Scientist: The target is a DUF4351 domain-containing protein from Nocardia sp. BMG51109: MMTLAERLEARGREEGLAQGRAEGLAQGRAEGWAAVLIEEMTDRFGTLPDDTIQRIRSASLDQLRAWTKRVLRAQTIEEIFA

The starting antibody Fv, numbered sequentially along each chain, is: VH: EVQLVESGGGLVQPKGSLKLSCAASGFTFSSKSMNWVRQAPGKGLEWVARILSLKPDSVTYYADSVKDRFTISRDDSQSMLYLQMNNLKTEDTAMYYCVRTPFDYWGQGTSVTVSS VL: DIQMTQSPASLSASVGETVTITCRASGNINKYLAWFQQKQGKSPQLLVYNAKNLLDGVPSRFSGSGSGTQYSLKINSLQPEDFGSYYCQHYGKVSTTFGGGTKLEIK

Predicted structure:
């Protein structure tokens, strides 16, 4: 039978692991979306300059979602980033 | 070695039709967007059309000068690019090049002459 | 729409000279610019992408530069095989645009 202290410690450990996994998944998803967006933009327009690639790779998940929504309808690179 | 070989050019009358073909080899054709670029005699280069590699639907884009008259298509199982040209005009007279994005490889071209 | 103005339209130079060809865009094209060489009777060949990156196998006497609306291709120590036409290309949009070309003749 676990003591109250042991139960509180186990809950704290479980919550810390869950938060670490959630943060890791969010970062991995942003990195994956950036890679896909670069690949799609390269296929649509051509080879991207380093600063454009860096801009995409440093973007937040929210920014990448916004840009991805535009990529299918964009006829210019600027329209994606607007 | 990447190779792009165009065919199907020739002499055609105005308002006629012609279908160009481009056989691709030496790369994974299905993974590359493809283009047609033309060059009128003694003139510069003009981009005509692009078809993306995206599946299940390959999105197409056209220059305003050919929109609604030309249709770009691809057959990835045969590594073939096509350009169906309808309602041809004398200003469509040009050498037509098959080109993959990012324009690093070009075919040698096929000649189209639209004349009475 | 972005228009590309290429200058000069023609140029004559001697072997060993250095020449510069320029391409001006009607609006900022953010270095989404390529340079092509076309020898007479041949298809164009890519030389430079992203304004300054040489394609593998292109001689180092070629160099690209520029930003914003103004871009240049420089050919140092001109060789007989360099004659032909040169084109810039803006590829920052799907309906890509080419400059009008520069015909380089070797004296």

Where is the site?

Colleague: It covers target T42 to T52, two helix ends and their connecting loop, plus a second stretch from L72 to E78. All structures and binding changes here are computed, with nothing measured in a lab.

Scientist: What do heavy S31W and light Y32T do?

Colleague: Heavy S31 grazes target D43; light Y32 packs against target P49 and I77 and hydrogen-bonds to T52. The predicted effect is strongly negative, with no reliable pose. Threonine may be too short to replace the ring.

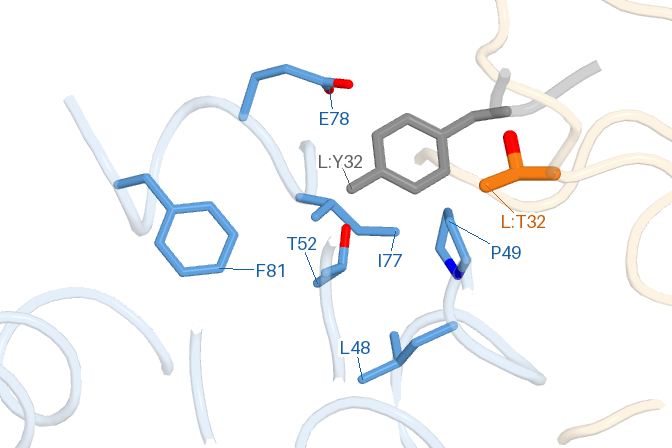
Light Y32T near target P49, T52 and I77, with the old side chain gray, the new orange and the target blue. In every panel, a dashed line is a polar contact in that particular model; a bond that most other predictions lack is treated as absent in the text.

Scientist: And heavy R50Q, L52D and P102F?

Colleague: Heavy R50 bonds to target R44's backbone, heavy L52 leans on R44, and heavy P102 on target G46. The combination is predicted to be very damaging. No convincing pose remains to single out a cause.

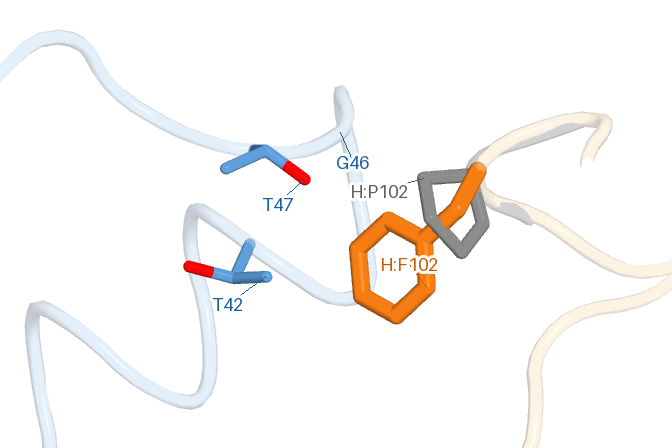
Heavy P102F, overlaid on the earlier pose, near target G46 and T47.

Scientist: How about heavy L54G and P102G with light G92T?

Colleague: Heavy L54 brushes target E40, R44 and L72, heavy P102 meets target G46, and light G92 pairs backbones with target I77. These swaps are predicted to be tolerated, but aren't kept. The glycines contribute little contact, while threonine preserves the pairing, which needs no particular side chain.

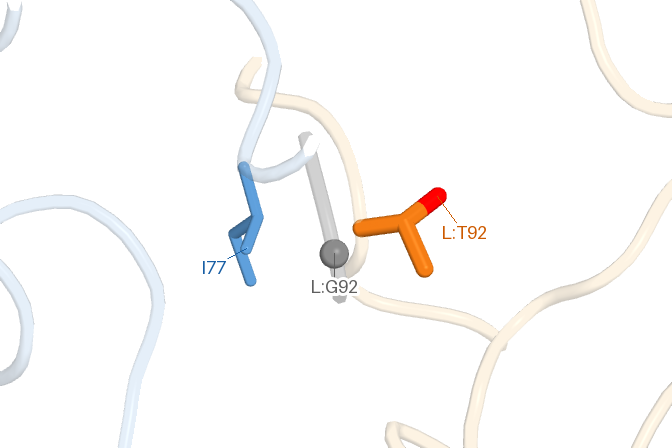
Light G92T beside target I77.

Scientist: Light K31G with V94P?

Colleague: Light K31 skims target P49; light V94 rests on target F45 and Q75, pairing backbones with Q75. The predicted effect is sharply negative, leaving the pose uncertain. Proline lacks a backbone NH, which could break that pairing.

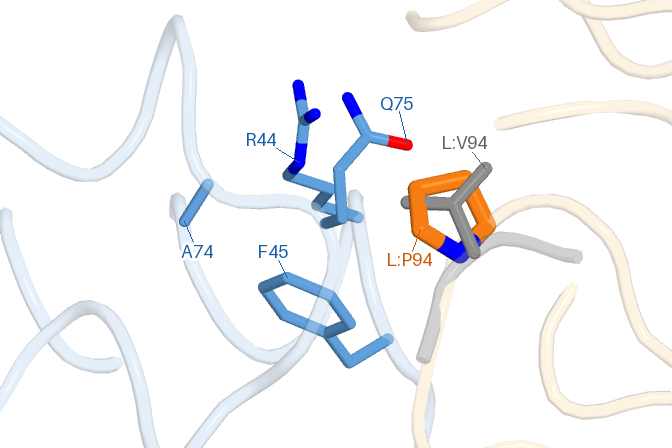
Light V94P near target F45 and Q75.

Scientist: Heavy K32N alone?

Colleague: That lysine only grazes target D43. The swap is predicted to be damaging, and the pose becomes unreliable. So faint a contact doesn't explain it.

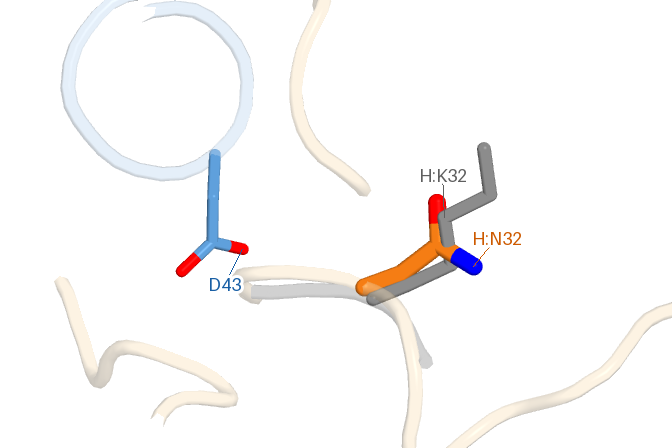
Heavy K32N near target D43.

Scientist: What about heavy T101N with light K31W and Y91L?

Colleague: Heavy T101 brushes target T42, D43, F45 and G46, and light K31 skims target P49. Light Y91 covers target G46 and bonds to T47's backbone. The predicted effect is strongly negative, without a dependable pose. Leucine's inability to make a side-chain hydrogen bond may contribute.

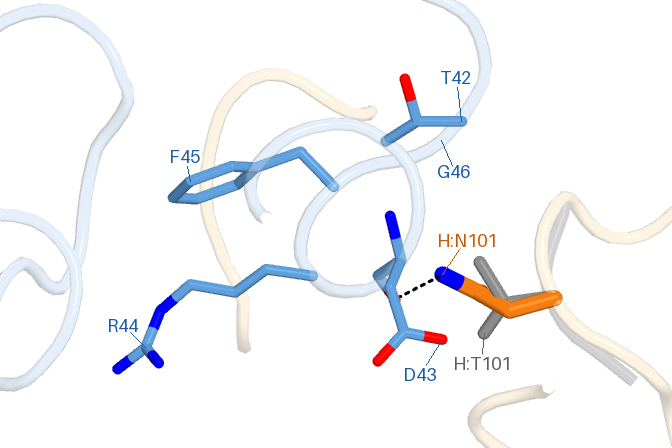
Heavy T101N near target D43, F45 and G46.

Scientist: Heavy S31E and S53F with light K31R?

Colleague: Heavy S53 hydrogen-bonds to target D43, which heavy S31 grazes; light K31 skims target P49. This variant is predicted to be very damaging, with no clear placement. It removes a hydroxyl and adds negative charge beside an aspartate, both plausible costs.

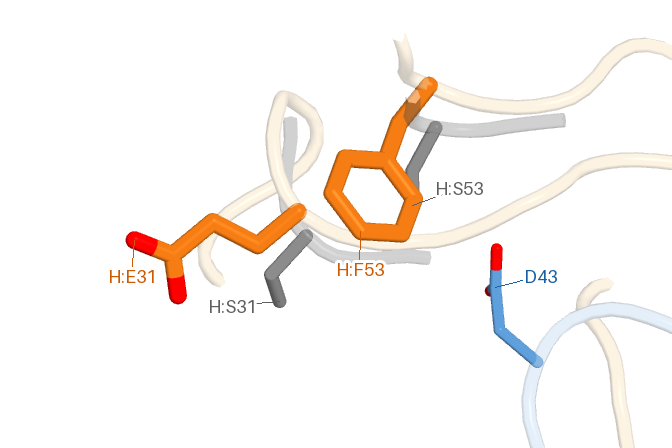
Heavy S53F and S31E, overlaid on the earlier pose, near target D43.

Scientist: Heavy K32N and P102K with light Y32F?

Colleague: Heavy K32 grazes target D43, heavy P102 meets target G46, and light Y32 contacts target P49, T52 and I77. Together they are predicted to be highly advantageous, making this the parent sequence. Light F32 gives up the hydrogen bond but packs against target L48, P49, T52 and I77, a largely nonpolar patch that may prefer a plain ring. Heavy N32 and K102 make only faint contact, while heavy S53 and L54 gain backbone bonds to target D43. No swap gets sole credit, and K32N is unfavorable alone.

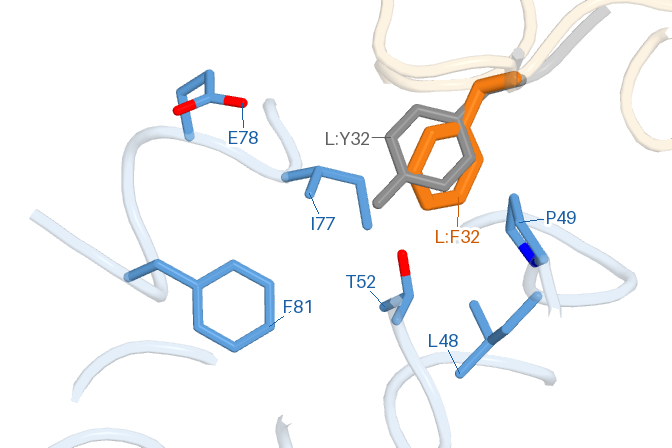
Light Y32F among target L48, P49, T52 and I77.

Scientist: Light Y49H?

Colleague: This framework tyrosine lies against target T47. The predicted effect is neutral, so the parent sequence stays. Histidine packs there too, suggesting either ring serves.

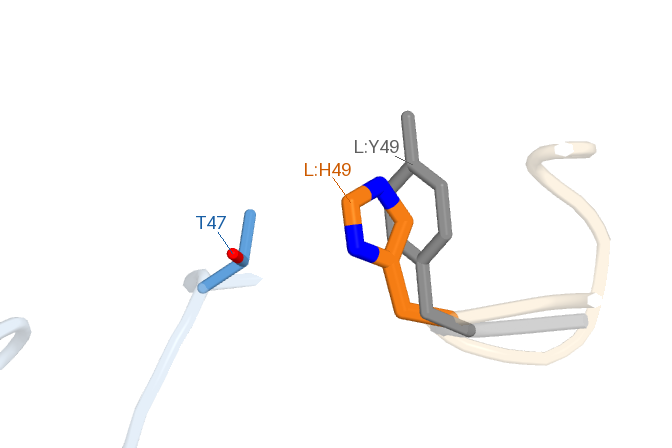
Light Y49H beside target T47.

Scientist: Heavy L54F with light Y91H?

Colleague: Heavy L54 now rests on target E40 and D43, its backbone bonding to D43; light Y91 bonds to target T47's backbone. The pair is predicted to be severely damaging, with no trustworthy pose. Histidine may fall short of the tyrosine's reach, or phenylalanine may crowd the helix.

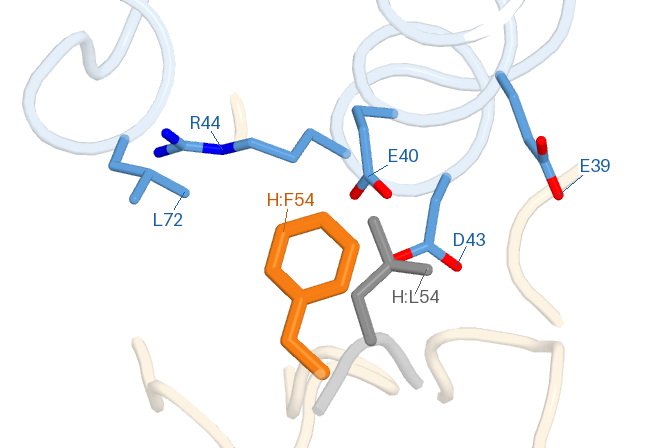
Heavy L54F near target E40 and D43.

Scientist: And heavy T101H with light Y91R and G92Y?

Colleague: Heavy T101 packs against target F45; light Y91 and G92 hold the backbone of target T47 and I77, respectively. The predicted effect is strongly negative, and the pose is unresolved. Larger residues may not fit this close approach.

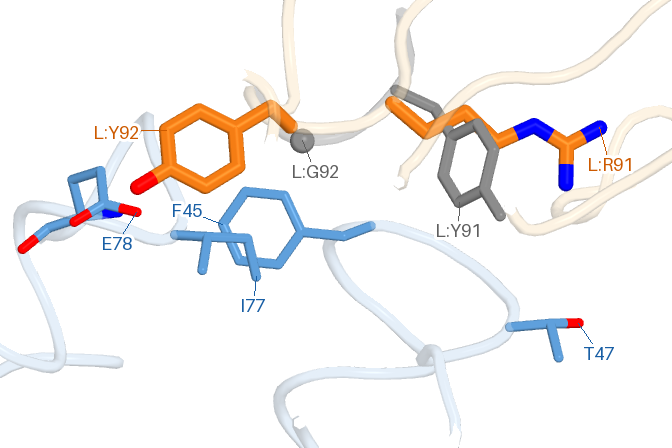
Light G92Y and Y91R, overlaid on the earlier pose, near target T47 and I77.

Scientist: Light Y91W with G92L?

Colleague: The old residues make those same two bonds, to target T47 and I77. This is predicted to be very damaging, again without a credible pose. Since light position 92 accepts threonine in another variant, tryptophan is suspect, though leucine isn't cleared.

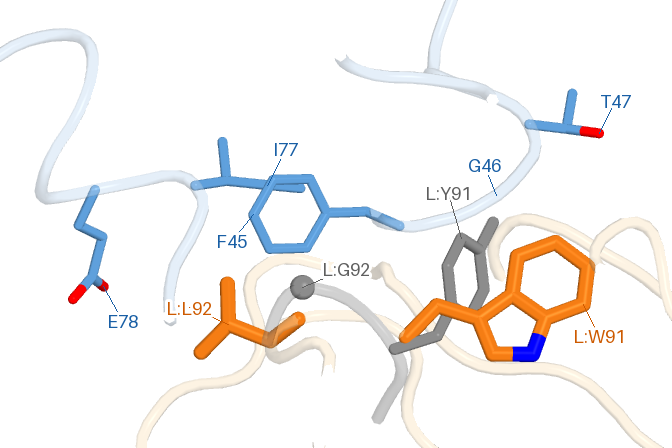
Light G92L and Y91W near target G46, T47 and I77.

Scientist: Light F32I with K93H?

Colleague: Light F32 covers target L48, P49, T52 and I77, and light K93 leans on target T76. The predicted effect is markedly negative. Histidine contacts target Q75 and T76, but isoleucine reaches only P49 and I77, suggesting that a nonpolar side chain also needs breadth here.

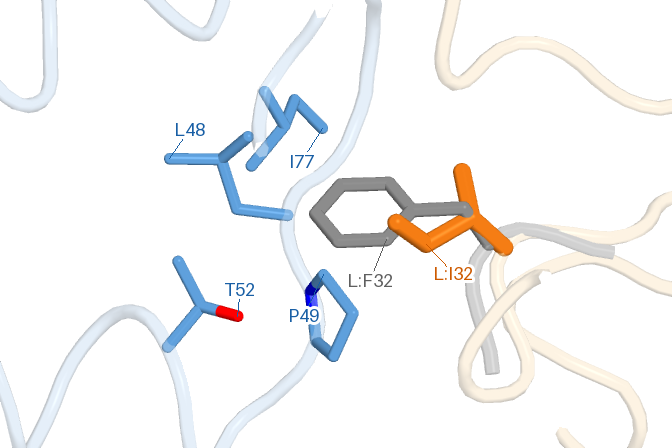
Light F32I near target P49 and I77.

Scientist: Heavy L52M with light F32L and Y91D?

Colleague: Heavy L52 leans on target R44, light F32 covers its patch, and light Y91 bonds to target T47. These are predicted to be severely damaging, with no settled pose. Losing two aromatic rings is a plausible cause.

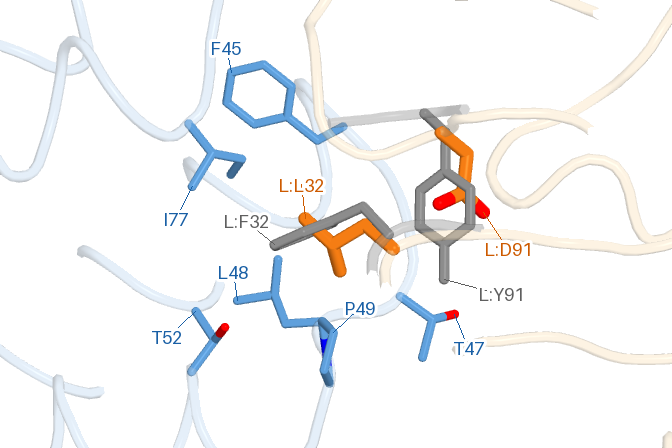
Light F32L and Y91D, overlaid on the earlier pose, near target T47, P49 and I77.

Scientist: Heavy L52S alone?

Colleague: The leucine packs against target R44. The swap is predicted to be advantageous and joins the parent sequence. Serine hydrogen-bonds to R44, so a small polar group seems to suit that arginine. Heavy V59 and Y61 gain contact with target L72, although heavy S53 and L54 lose their backbone bonds to target D43.

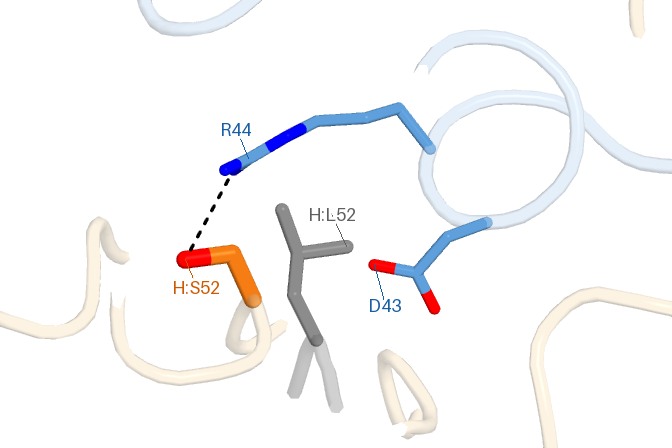
Heavy L52S near target D43 and R44.

Scientist: Heavy S52G with light F32Y?

Colleague: The serine bonds to target R44, and the phenylalanine spans target L48, P49, T52 and I77. The predicted effect is strongly negative. Glycine makes no stable contact; tyrosine regains the bond to target T52 but loses L48. Either loss could matter.

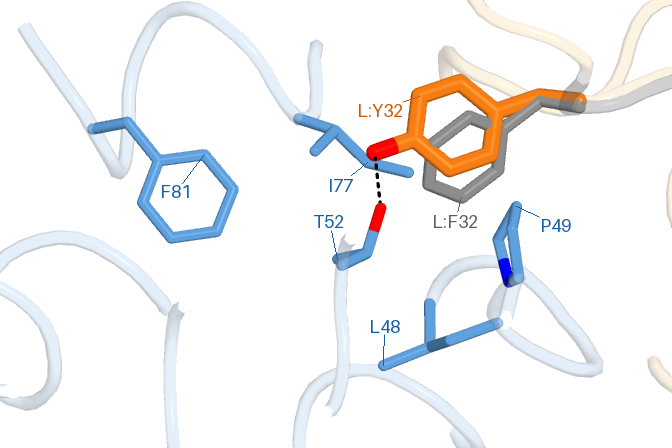
Light F32Y near target L48, P49, T52 and I77.

Scientist: Heavy R50K with light Y91F?

Colleague: Heavy R50 bonds to target R44's backbone; light Y91 covers target G46 and bonds to T47's backbone. Though conservative, the pair is predicted to be very damaging, leaving no reliable pose. The missing tyrosine hydroxyl may be responsible, but lysine could also contribute.

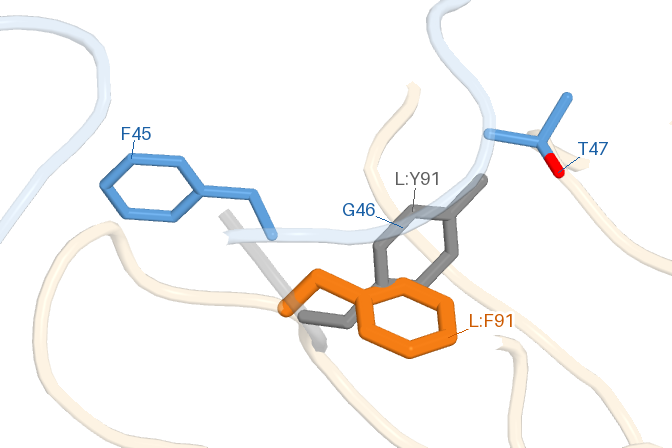
Light Y91F, overlaid on the earlier pose, near target G46 and T47.

Scientist: Heavy R50N with light N50S?

Colleague: Heavy R50 holds target R44's backbone; light N50 packs against target T47 and P49 and bonds to L48's backbone. The predicted effect is positive, and both are kept. Heavy N50 has no stable contact, so the arginine's bond appears dispensable. Light S50 bonds to target T47's backbone and still meets P49, while light K31 gains a salt bridge with target D51. Smaller residues may let the chains settle closer, though the two swaps' contributions can't be separated.

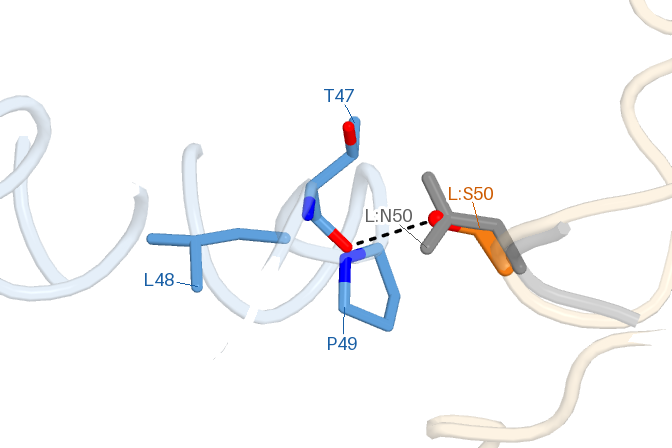
Light N50S near target T47, L48 and P49.

Scientist: Which design comes out best?

Colleague: That one, carrying heavy K32N, R50N, L52S and P102K with light Y32F and N50S. It has a confidently modelled interface and is predicted to bind far better than the start: VH: EVQLVESGGGLVQPKGSLKLSCAASGFTFSSNSMNWVRQAPGKGLEWVANISSLKPDSVTYYADSVKDRFTISRDDSQSMLYLQMNNLKTEDTAMYYCVRTKFDYWGQGTSVTVSS VL: DIQMTQSPASLSASVGETVTITCRASGNINKFLAWFQQKQGKSPQLLVYSAKNLLDGVPSRFSGSGSGTQYSLKINSLQPEDFGSYYCQHYGKVSTTFGGGTKLEIK

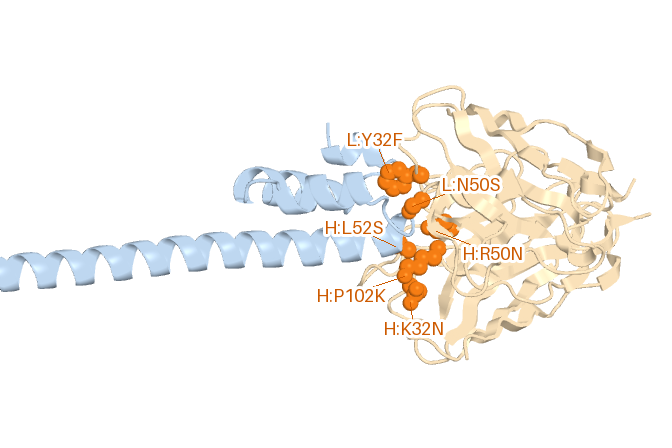
The final complex, with the target pale blue, the binder pale orange and changed side chains as orange spheres.

Scientist: So what does this target want?

Colleague: The predictions favor small hydrogen-bonding residues around target D43 and R44: serines at heavy 33, 52 and 53, supported by heavy Y61. Along the target's G46 to P49 loop, they favor light Y91, light S50 and a ring at light 49. Phenylalanine at light 32 suits the nonpolar patch around target P49 and I77, with light K31 facing target D51. Light G92 and V94 pair backbones with target I77 and Q75.

They argue against proline at light 94, nonaromatic residues at light 32, bulk or negative charge at heavy 31 and 53, and any tested replacement of light Y91. Those warnings all come from combined swaps, so each remains an inference.